# Substitutions in a minibinder against a nucleotide modification associated domain-containing protein

The target was a nucleotide modification associated domain-containing protein from Prokaryotic dsDNA virus sp.

Target sequence: MKHDHMIELMSDIMTEIMDTHRKGQKEYAMDEDNVFANFERIAEQTGFDKKMILWIYFMKHVDGIASYLRGHQSQREDVRGRLTDAMVYLSILWGMIDSEDMKYPNKSKYYYNRLKGETSNGIRETR

Starting minibinder: SKAEEALQRVKKLIQIVYEDDGMSPEDAERLLRRFIRLVSGAIGDFSDDDIDQAIESFRELIK

Computed backbone of the complex, before any changes:
Amino acid sequence: MKHDHMIELMSDIMTEIMDTHRKGQKEYAMDEDNVFANFERIAEQTGFDKKMILWIYFMKHVDGIASYLRGHQSQREDVRGRLTDAMVYLSILWGMIDSEDMKYPNKSKYYYNRLKGETSNGIRETR
Amino acid sequence: SKAEEALQRVKKLIQIVYEDDGMSPEDAERLLRRFIRLVSGAIGDFSDDDIDQAIESFRELIK
């Protein structure tokens, strides 16, 4: 596969991630205003941090991908669905981290300022 | 005690995930075993017998 074809494919993958997340919100949105609601509810019930809850859902899809790689033909046509789901969970995990950094801006000032589009005119922190 | 409470919390977590996503019982058991191993040392030290007993009780729980 040529590099330019892969770049075009990455664009399509990003669209698939957004569409999959949007569909999940519509079908399972018991709390339409809070993307983390399900993870937070389970975290309260179990005493685990919501990021660990999300990690469990992610591990399930990794297992499905591993099964495909071991040659399970019946799942072969759906592997892109599992790949998309895994990437959606990683995107939500990124959102959880950003949400926590917003509560404690000094811990992630560099990353937070980058998201706001601050330039060389702003304060830069190194790690 | 603390180890037993931690295993009950892990089993409850995997049960919730199993019920939410409709995965096969076999996939849920594999996930439970992997997660116990992942958190072992952090929330308790679990022998293979402890893990096997947790898997067995989980099978009964989700029947």

All structures and binding effects described here were computed, and none was measured.

## p.Val17Glu and p.Asp21Phe

The first variant, with p.Val17Glu and p.Asp21Phe in the binder's first helix, ranked worse than the starting design, which remained the running best. Val17 had rested against target Ile56 and Tyr57, while Asp21 had touched that tyrosine and formed a salt bridge with target Lys60. The variant could not be placed reliably on the target. Either a carboxylate against a nonpolar surface or the loss of a charge pair could have been responsible.

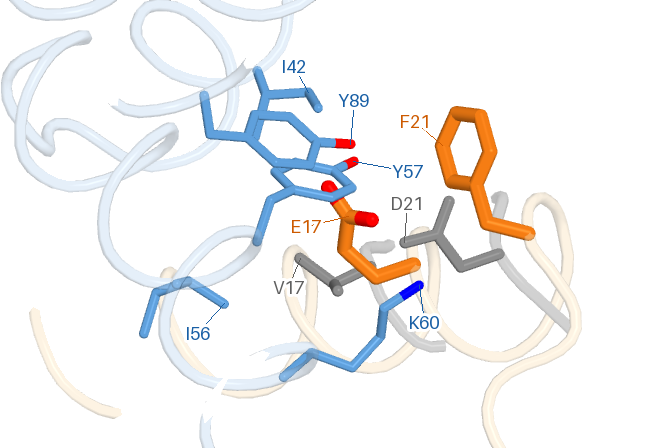
The p.Val17Glu and p.Asp21Phe variant laid onto the earlier design's pose near target Ile56, Tyr57 and Lys60, with old side chains gray, new ones orange and target residues blue. These views use one predicted model apiece and draw its polar contacts as dashes; the discussion ignores those that don't recur across predictions.

## p.Asp21Ser and p.Leu38Gln

Combining p.Asp21Ser with p.Leu38Gln left the ranking essentially unchanged, and neither was kept. Ser21 still touched target Lys60 but gave up the salt bridge and the contact with Tyr57. In the second helix, Gln38 preserved the leucine's contact with target Met59 and added a hydrogen bond to Trp55, while binder Leu31 lost contact with target Ile56. The gain may have offset the losses, or each may have mattered little.

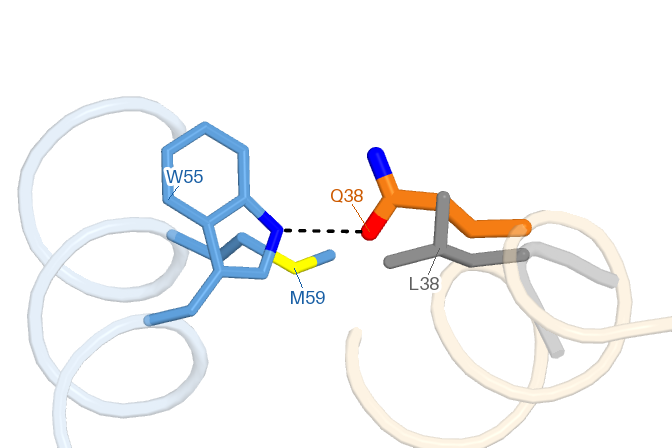
The p.Leu38Gln substitution beside target Trp55 and Met59.

## p.Val10Thr and p.Leu31Lys

With p.Val10Thr and p.Leu31Lys, the binder was predicted to bind more weakly, and the starting design stood. Val10 in the first helix had lain against target Phe48, and Leu31 in the second against target Ile56 and Met59. No dependable model of the new complex emerged. Both substitutions put polar groups on greasy surfaces, where the cost of shedding water probably went unrepaid.

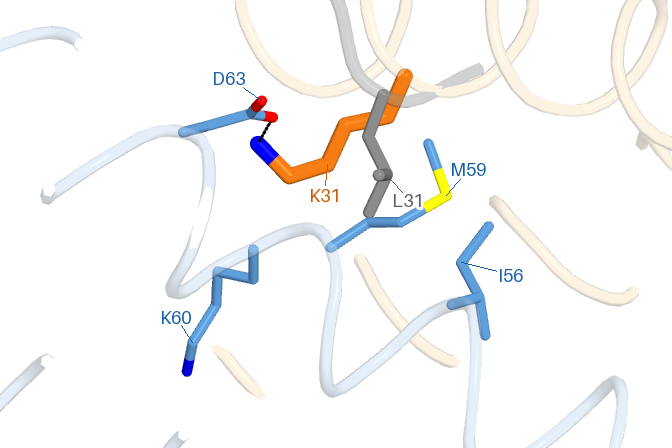
The p.Leu31Lys substitution with target Ile56, Met59, Lys60 and Asp63.

## p.Lys12Arg and p.Met23Gln

The variant carrying p.Lys12Arg and p.Met23Gln underperformed in silico and was discarded. Binder Lys12 had donated a hydrogen bond to the backbone of target Gln45, and Met23, in the loop after the first helix, had leaned on target Lys60. The variant's position on the target was uncertain. Arginine retains the charge and glutamine is close to methionine in size, so the earlier contacts offered no clear explanation.

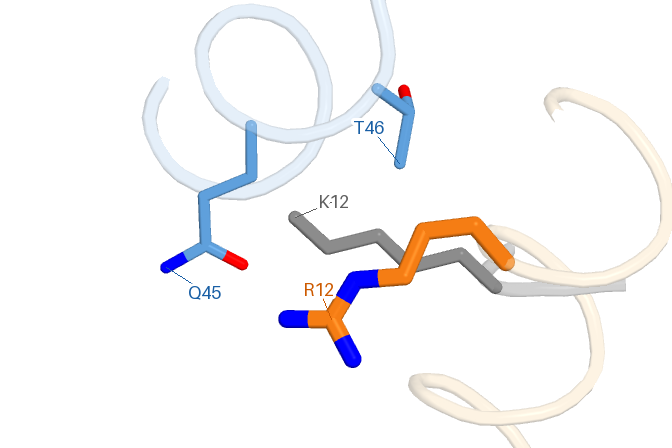
The p.Lys12Arg substitution near target Gln45 and Thr46.

## p.Ile16Asn and p.Phe35Tyr

Together, p.Ile16Asn and p.Phe35Tyr were expected to reduce affinity, so the running best did not change. Binder Ile16 had met target Ile42, and Phe35 had extended from the second helix into a patch formed by target Phe48, Met52 and Ile56. No binding mode could be assigned with confidence afterwards. Both the asparagine amide and the tyrosine hydroxyl plausibly lacked hydrogen-bonding partners in these surroundings.

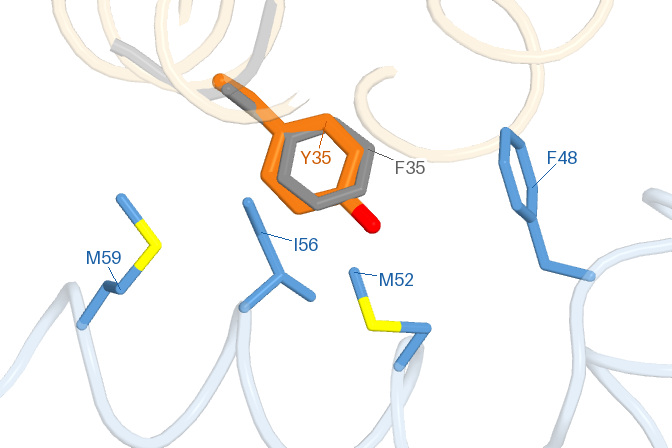
The p.Phe35Tyr substitution among target Phe48, Met52, Ile56 and Met59.

## p.Arg34Gln and p.Ile43Glu

The variant with p.Arg34Gln and p.Ile43Glu ranked better and became the running best. In the second helix, Gln34 exchanged the arginine's salt bridge with target Asp63 for a hydrogen bond and stayed in contact with Met59. In the loop beyond that helix, Glu43 reached target Phe48, whereas the isoleucine had made no lasting contact. Glutamate can lay its methylene groups against a ring while leaving its charge in water, which may have helped, although neither substitution was tested alone.

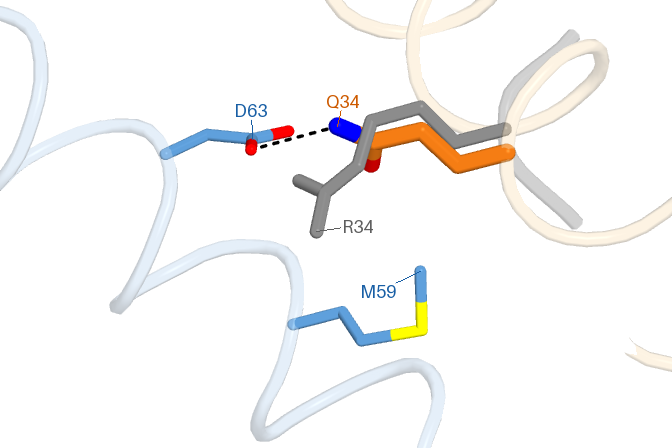
The p.Arg34Gln substitution beside target Met59 and Asp63.

## p.Val10Ala and p.Asp21Glu

Adding p.Val10Ala and p.Asp21Glu gave a binder predicted to bind more tightly, and both were carried forward. The smaller Ala10 still touched target Phe48. Glu21 kept the salt bridge to target Lys60 and, perhaps through its extra methylene, reached Tyr57, which Asp21 had not done in the preceding design.

The interface also shifted elsewhere. Binder Val39 gained contacts with target Phe48 and Met52, and binder Arg9 lay more closely against target Thr46. Binder Leu13 lost target Ile56, and Gln34 lost target Met59 and Asp63. The benefit may therefore have come partly from a reseating of the helices.

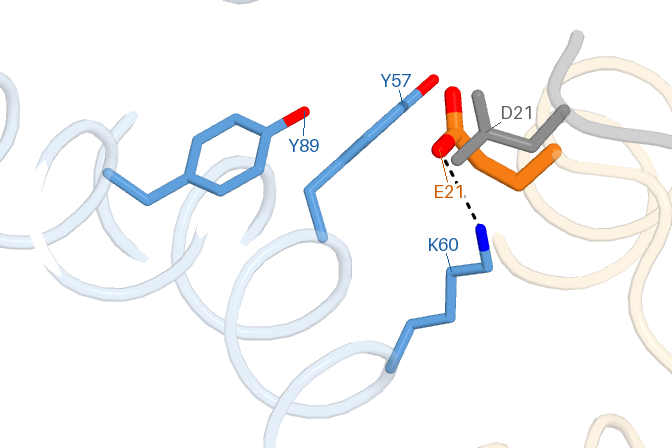
The p.Asp21Glu substitution with target Tyr57, Lys60 and Tyr89.

## p.Arg9Glu and p.Leu31Met

The pair p.Arg9Glu and p.Leu31Met ranked far worse than the running best and was dropped. In the first helix, Glu9 remained against target Thr46 and Phe48 but lost the arginine's hydrogen bond to the Thr46 backbone. Met31 touched target Ile56 and Met59, where the leucine had touched Met59 and Lys60, and binder Lys12 gained a contact with target Gln45. A carboxylate cannot donate a hydrogen bond to a backbone carbonyl, making position 9 a plausible source of the decline, though Met31 may have contributed.

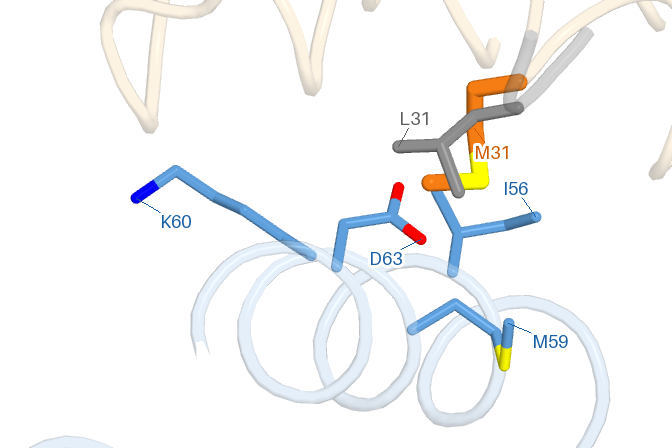
The p.Leu31Met substitution near target Ile56, Met59, Lys60 and Asp63.

## p.Leu13Phe and p.Arg30Ser

A variant bearing p.Leu13Phe and p.Arg30Ser outperformed the running best in silico and replaced it. Leu13, in the first helix, had by then rested only on target Ile53, whereas Phe13 spanned Ile42, Thr46, Ile53 and Ile56. In the second helix, Ser30 merely grazed target Asp63, with which the arginine had formed a salt bridge, but binder Gln34 recovered its hydrogen bond to that aspartate. Binder Arg9 loosened against target Thr46, and Val39 lost target Met52. Better filling of a largely hydrophobic hollow was a likely explanation, although the phenylalanine's effect was not isolated.

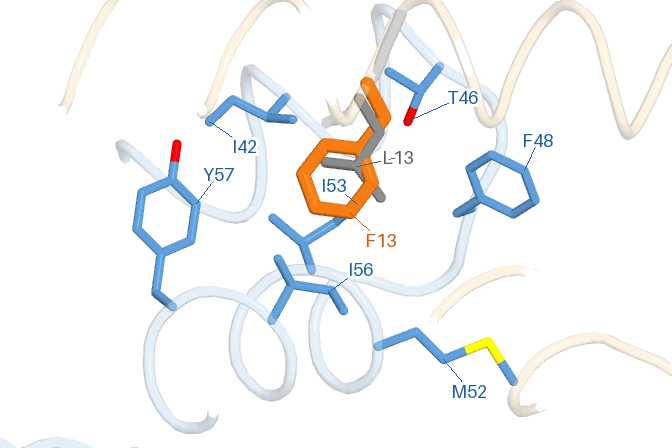
The p.Leu13Phe substitution amid target Ile42, Thr46, Phe48, Met52, Ile53, Ile56 and Tyr57.

## p.Phe13Met, p.Ile16Gln and p.Leu38Phe

The combination of p.Phe13Met, p.Ile16Gln and p.Leu38Phe was far inferior by the score and was not retained. Relative to the phenylalanine, Met13 lost target Ile42 and gained Phe48. Gln16, like the isoleucine, only brushed the target, and Phe38 met target Met52 and Trp55 as the leucine had. Binder Leu31 and Val39 lost target Ile56 and Phe48, respectively. A flexible methionine may have filled the hollow less well than a rigid ring, but these modest contact changes did not fully explain so large a drop.

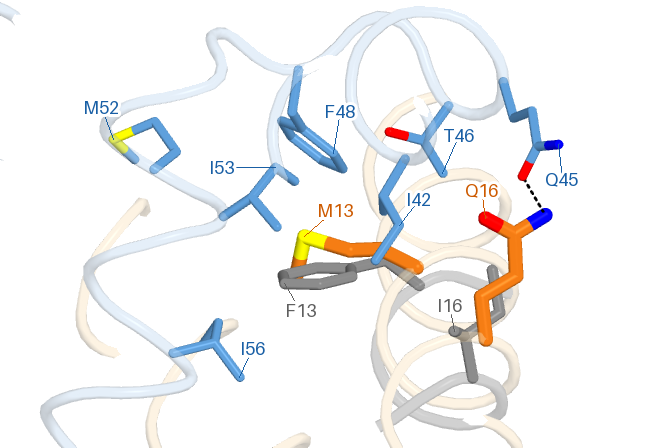
The p.Phe13Met and p.Ile16Gln substitutions with target Ile42, Gln45, Thr46, Phe48, Ile53 and Ile56.

## p.Ala10Val and p.Ile16Met

Introducing p.Ala10Val and p.Ile16Met made no appreciable difference to predicted affinity, and the running best was kept. The restored Val10 touched target Phe48 just as alanine had. Met16 made firmer contact with target Ile42 than the isoleucine, while binder Leu31 lost target Ile56. Unless opposing effects cancelled, both positions appeared to allow some latitude among nonpolar side chains.

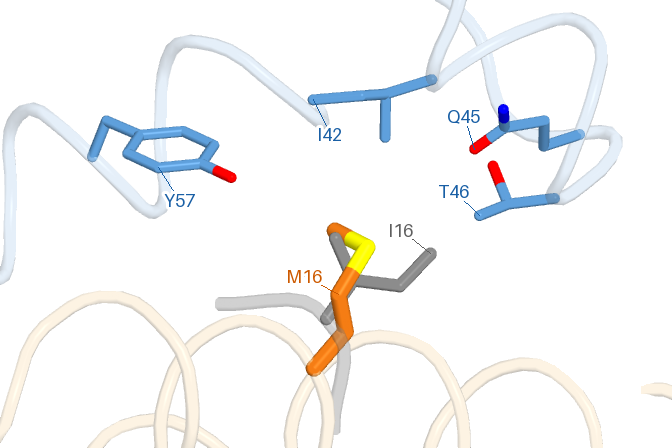
The p.Ile16Met substitution near target Ile42, Gln45, Thr46 and Tyr57.

## p.Arg9Phe and p.Val17Glu

When p.Arg9Phe was paired with p.Val17Glu, the binder was predicted to bind much more weakly, and both were rejected. Arg9 had hydrogen-bonded to the backbone of target Thr46 and Gly47 and lain along Phe48, while Val17 had covered target Ile56 and Tyr57. The resulting complex could not be modelled reliably. Phenylalanine offers no donor for those backbone bonds, and Glu17 again brought charge to a nonpolar site, so either could have been costly.

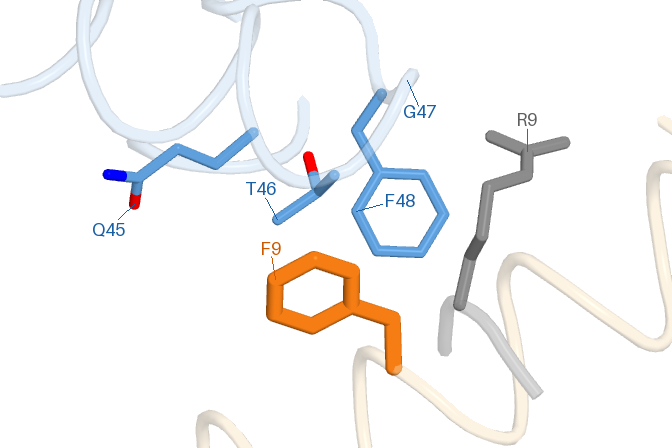
The p.Arg9Phe substitution beside target Gln45, Thr46, Gly47 and Phe48.

## p.Leu31Met and p.Leu38Phe

The variant joining p.Leu31Met and p.Leu38Phe ranked worse, and both leucines stayed. Met31 kept target Ile56 and Lys60 but lost Met59, while Phe38 retained the leucine's partners, target Met52 and Trp55. Binder Gln34 lost its hydrogen bond to target Asp63, although Arg9 and Phe13 gained contacts with target Thr46 and Phe48, respectively. Leucine's shape may have seated the second helix better. Each substitution had already appeared in a much poorer variant, suggesting that their companions there had added to the damage.

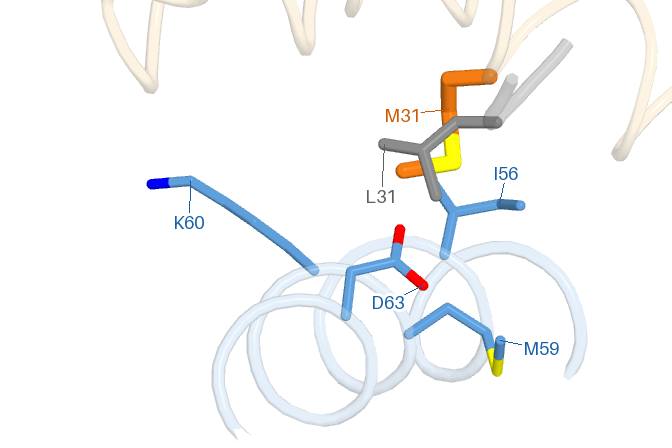
The p.Leu31Met substitution among target Ile56, Met59, Lys60 and Asp63.

## p.Asp20Met and p.Phe35Ile

A large reduction in affinity was expected from p.Asp20Met with p.Phe35Ile, and the running best stood. Asp20, late in the first helix, had only skimmed target Tyr57, whereas Phe35 had sat against target Phe48, Met52 and Ile56. The variant had no well-defined placement. Position 35 seemed the likelier cause, since a smaller, β-branched side chain would cover that patch less fully, but an effect of Met20 could not be excluded.

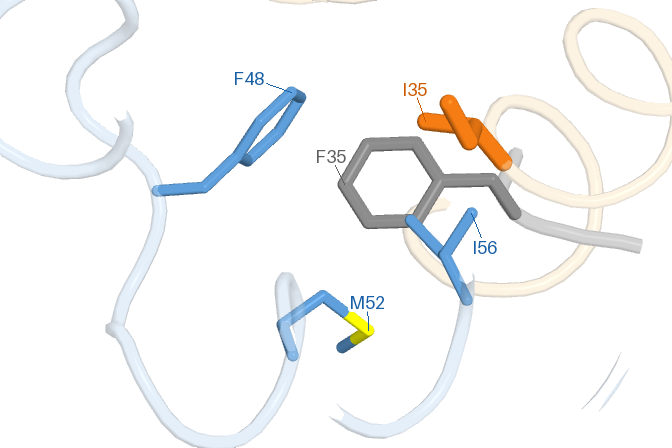
The p.Phe35Ile substitution with target Phe48, Met52 and Ile56.

## p.Arg9Glu, p.Leu38Gly and p.Glu43Ala

The variant with p.Arg9Glu, p.Leu38Gly and p.Glu43Ala underperformed severely in silico and was set aside. Its binding geometry was unresolved. The substitutions removed the donor to the backbone of target Thr46 and Gly47, the leucine covering target Met52 and Trp55, and most of the loop side chain touching target Phe48. Glycine also tends to destabilize helices, so several penalties may have accumulated.

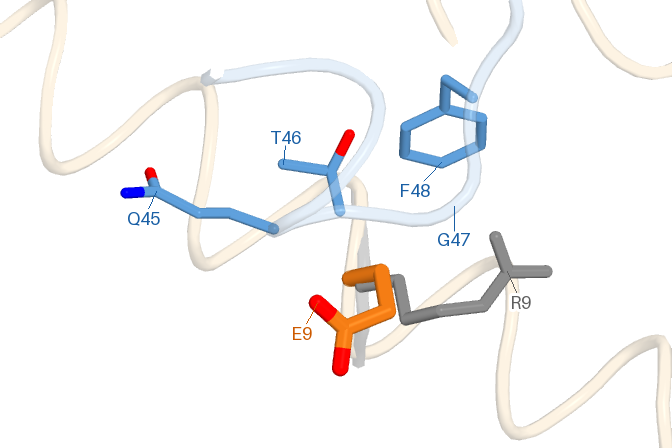
The p.Arg9Glu substitution near target Gln45, Thr46, Gly47 and Phe48.

## p.Arg9Leu and p.Gln34Leu

With p.Arg9Leu and p.Gln34Leu, the design ranked far worse, and neither was adopted. No trustworthy arrangement of the two proteins was obtained. Leucine side chains could supply neither the hydrogen bonds from Arg9 to the backbone of target Thr46 and Gly47 nor the one from Gln34 to target Asp63. Because an earlier design had improved while losing the Asp63 bond, the loss of Arg9 was probably the more serious.

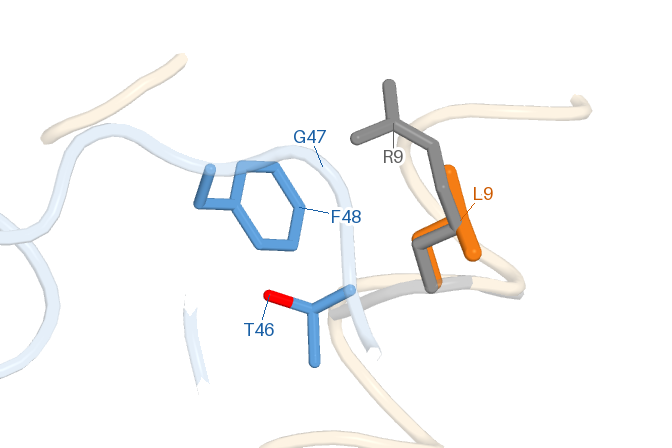
The p.Arg9Leu substitution beside target Thr46, Gly47 and Phe48.

## p.Ala6Val, p.Gln15Leu and p.Asp27Glu

Taken together, p.Ala6Val, p.Gln15Leu and p.Asp27Glu were expected to enhance affinity, and this variant became the running best. Early in the first helix, Val6 settled against target Phe48, which alanine had scarcely reached, and binder Arg9 drew closer to target Gly47. Position 15 in the first helix and position 27 in the second made no persistent target contact before or after. Added cover for Phe48 was the most visible explanation, although leucine and glutamate may also have helped by favoring helical structure.

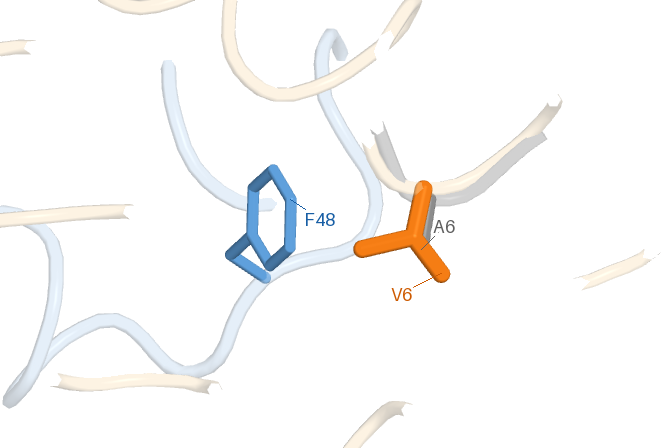
The p.Ala6Val substitution next to target Phe48.

## The final design and the target's preferences

That variant was the best overall. It ranked far better than the start, and its interface was predicted with confidence.

Final minibinder: SKAEEVLQRAKKFILIVYEDEGMSPEEAESLLRQFIRLVSGAEGDFSDDDIDQAIESFRELIK

It carried p.Ala6Val, p.Val10Ala, p.Leu13Phe, p.Gln15Leu, p.Asp21Glu, p.Asp27Glu, p.Arg30Ser, p.Arg34Gln and p.Ile43Glu.

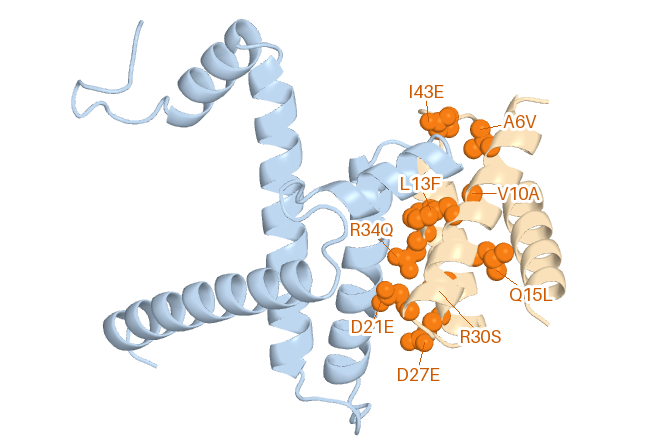
The final complex, with the target pale blue, the binder pale orange and side chains that differ from the start as orange spheres.

Because substitutions were always made in groups, preferences at single positions remained inferences. The predictions favored a hydrophobic center built on binder Phe13, against target Ile42, Thr46, Ile53 and Ile56, and binder Phe35, against target Phe48, Met52 and Ile56. Around these rings they favored aliphatic side chains: binder Ile14, Val17 and Leu31 over target Ile56, Ile16 or Met16 at target Ile42, and Leu38 at target Met52 and Trp55. Target Phe48 was further enclosed by binder Val6, Val39 and Glu43.

At the margins, the predictions favored Arg9 as a donor to the backbone of target Thr46 and Gly47, and every variant that replaced it ranked far worse. The best design also used Lys12 at the backbone of target Gln45, Glu21 and Met23 at target Lys60, and Gln34 at target Asp63. Salt bridges appeared less important, since those to Asp63 were lost in improving variants.

The predictions argued against replacing Arg9, placing charge at binder positions 17 or 31, exchanging either central phenylalanine for the alternatives tried, and introducing methionine at 31 or phenylalanine or glycine at 38.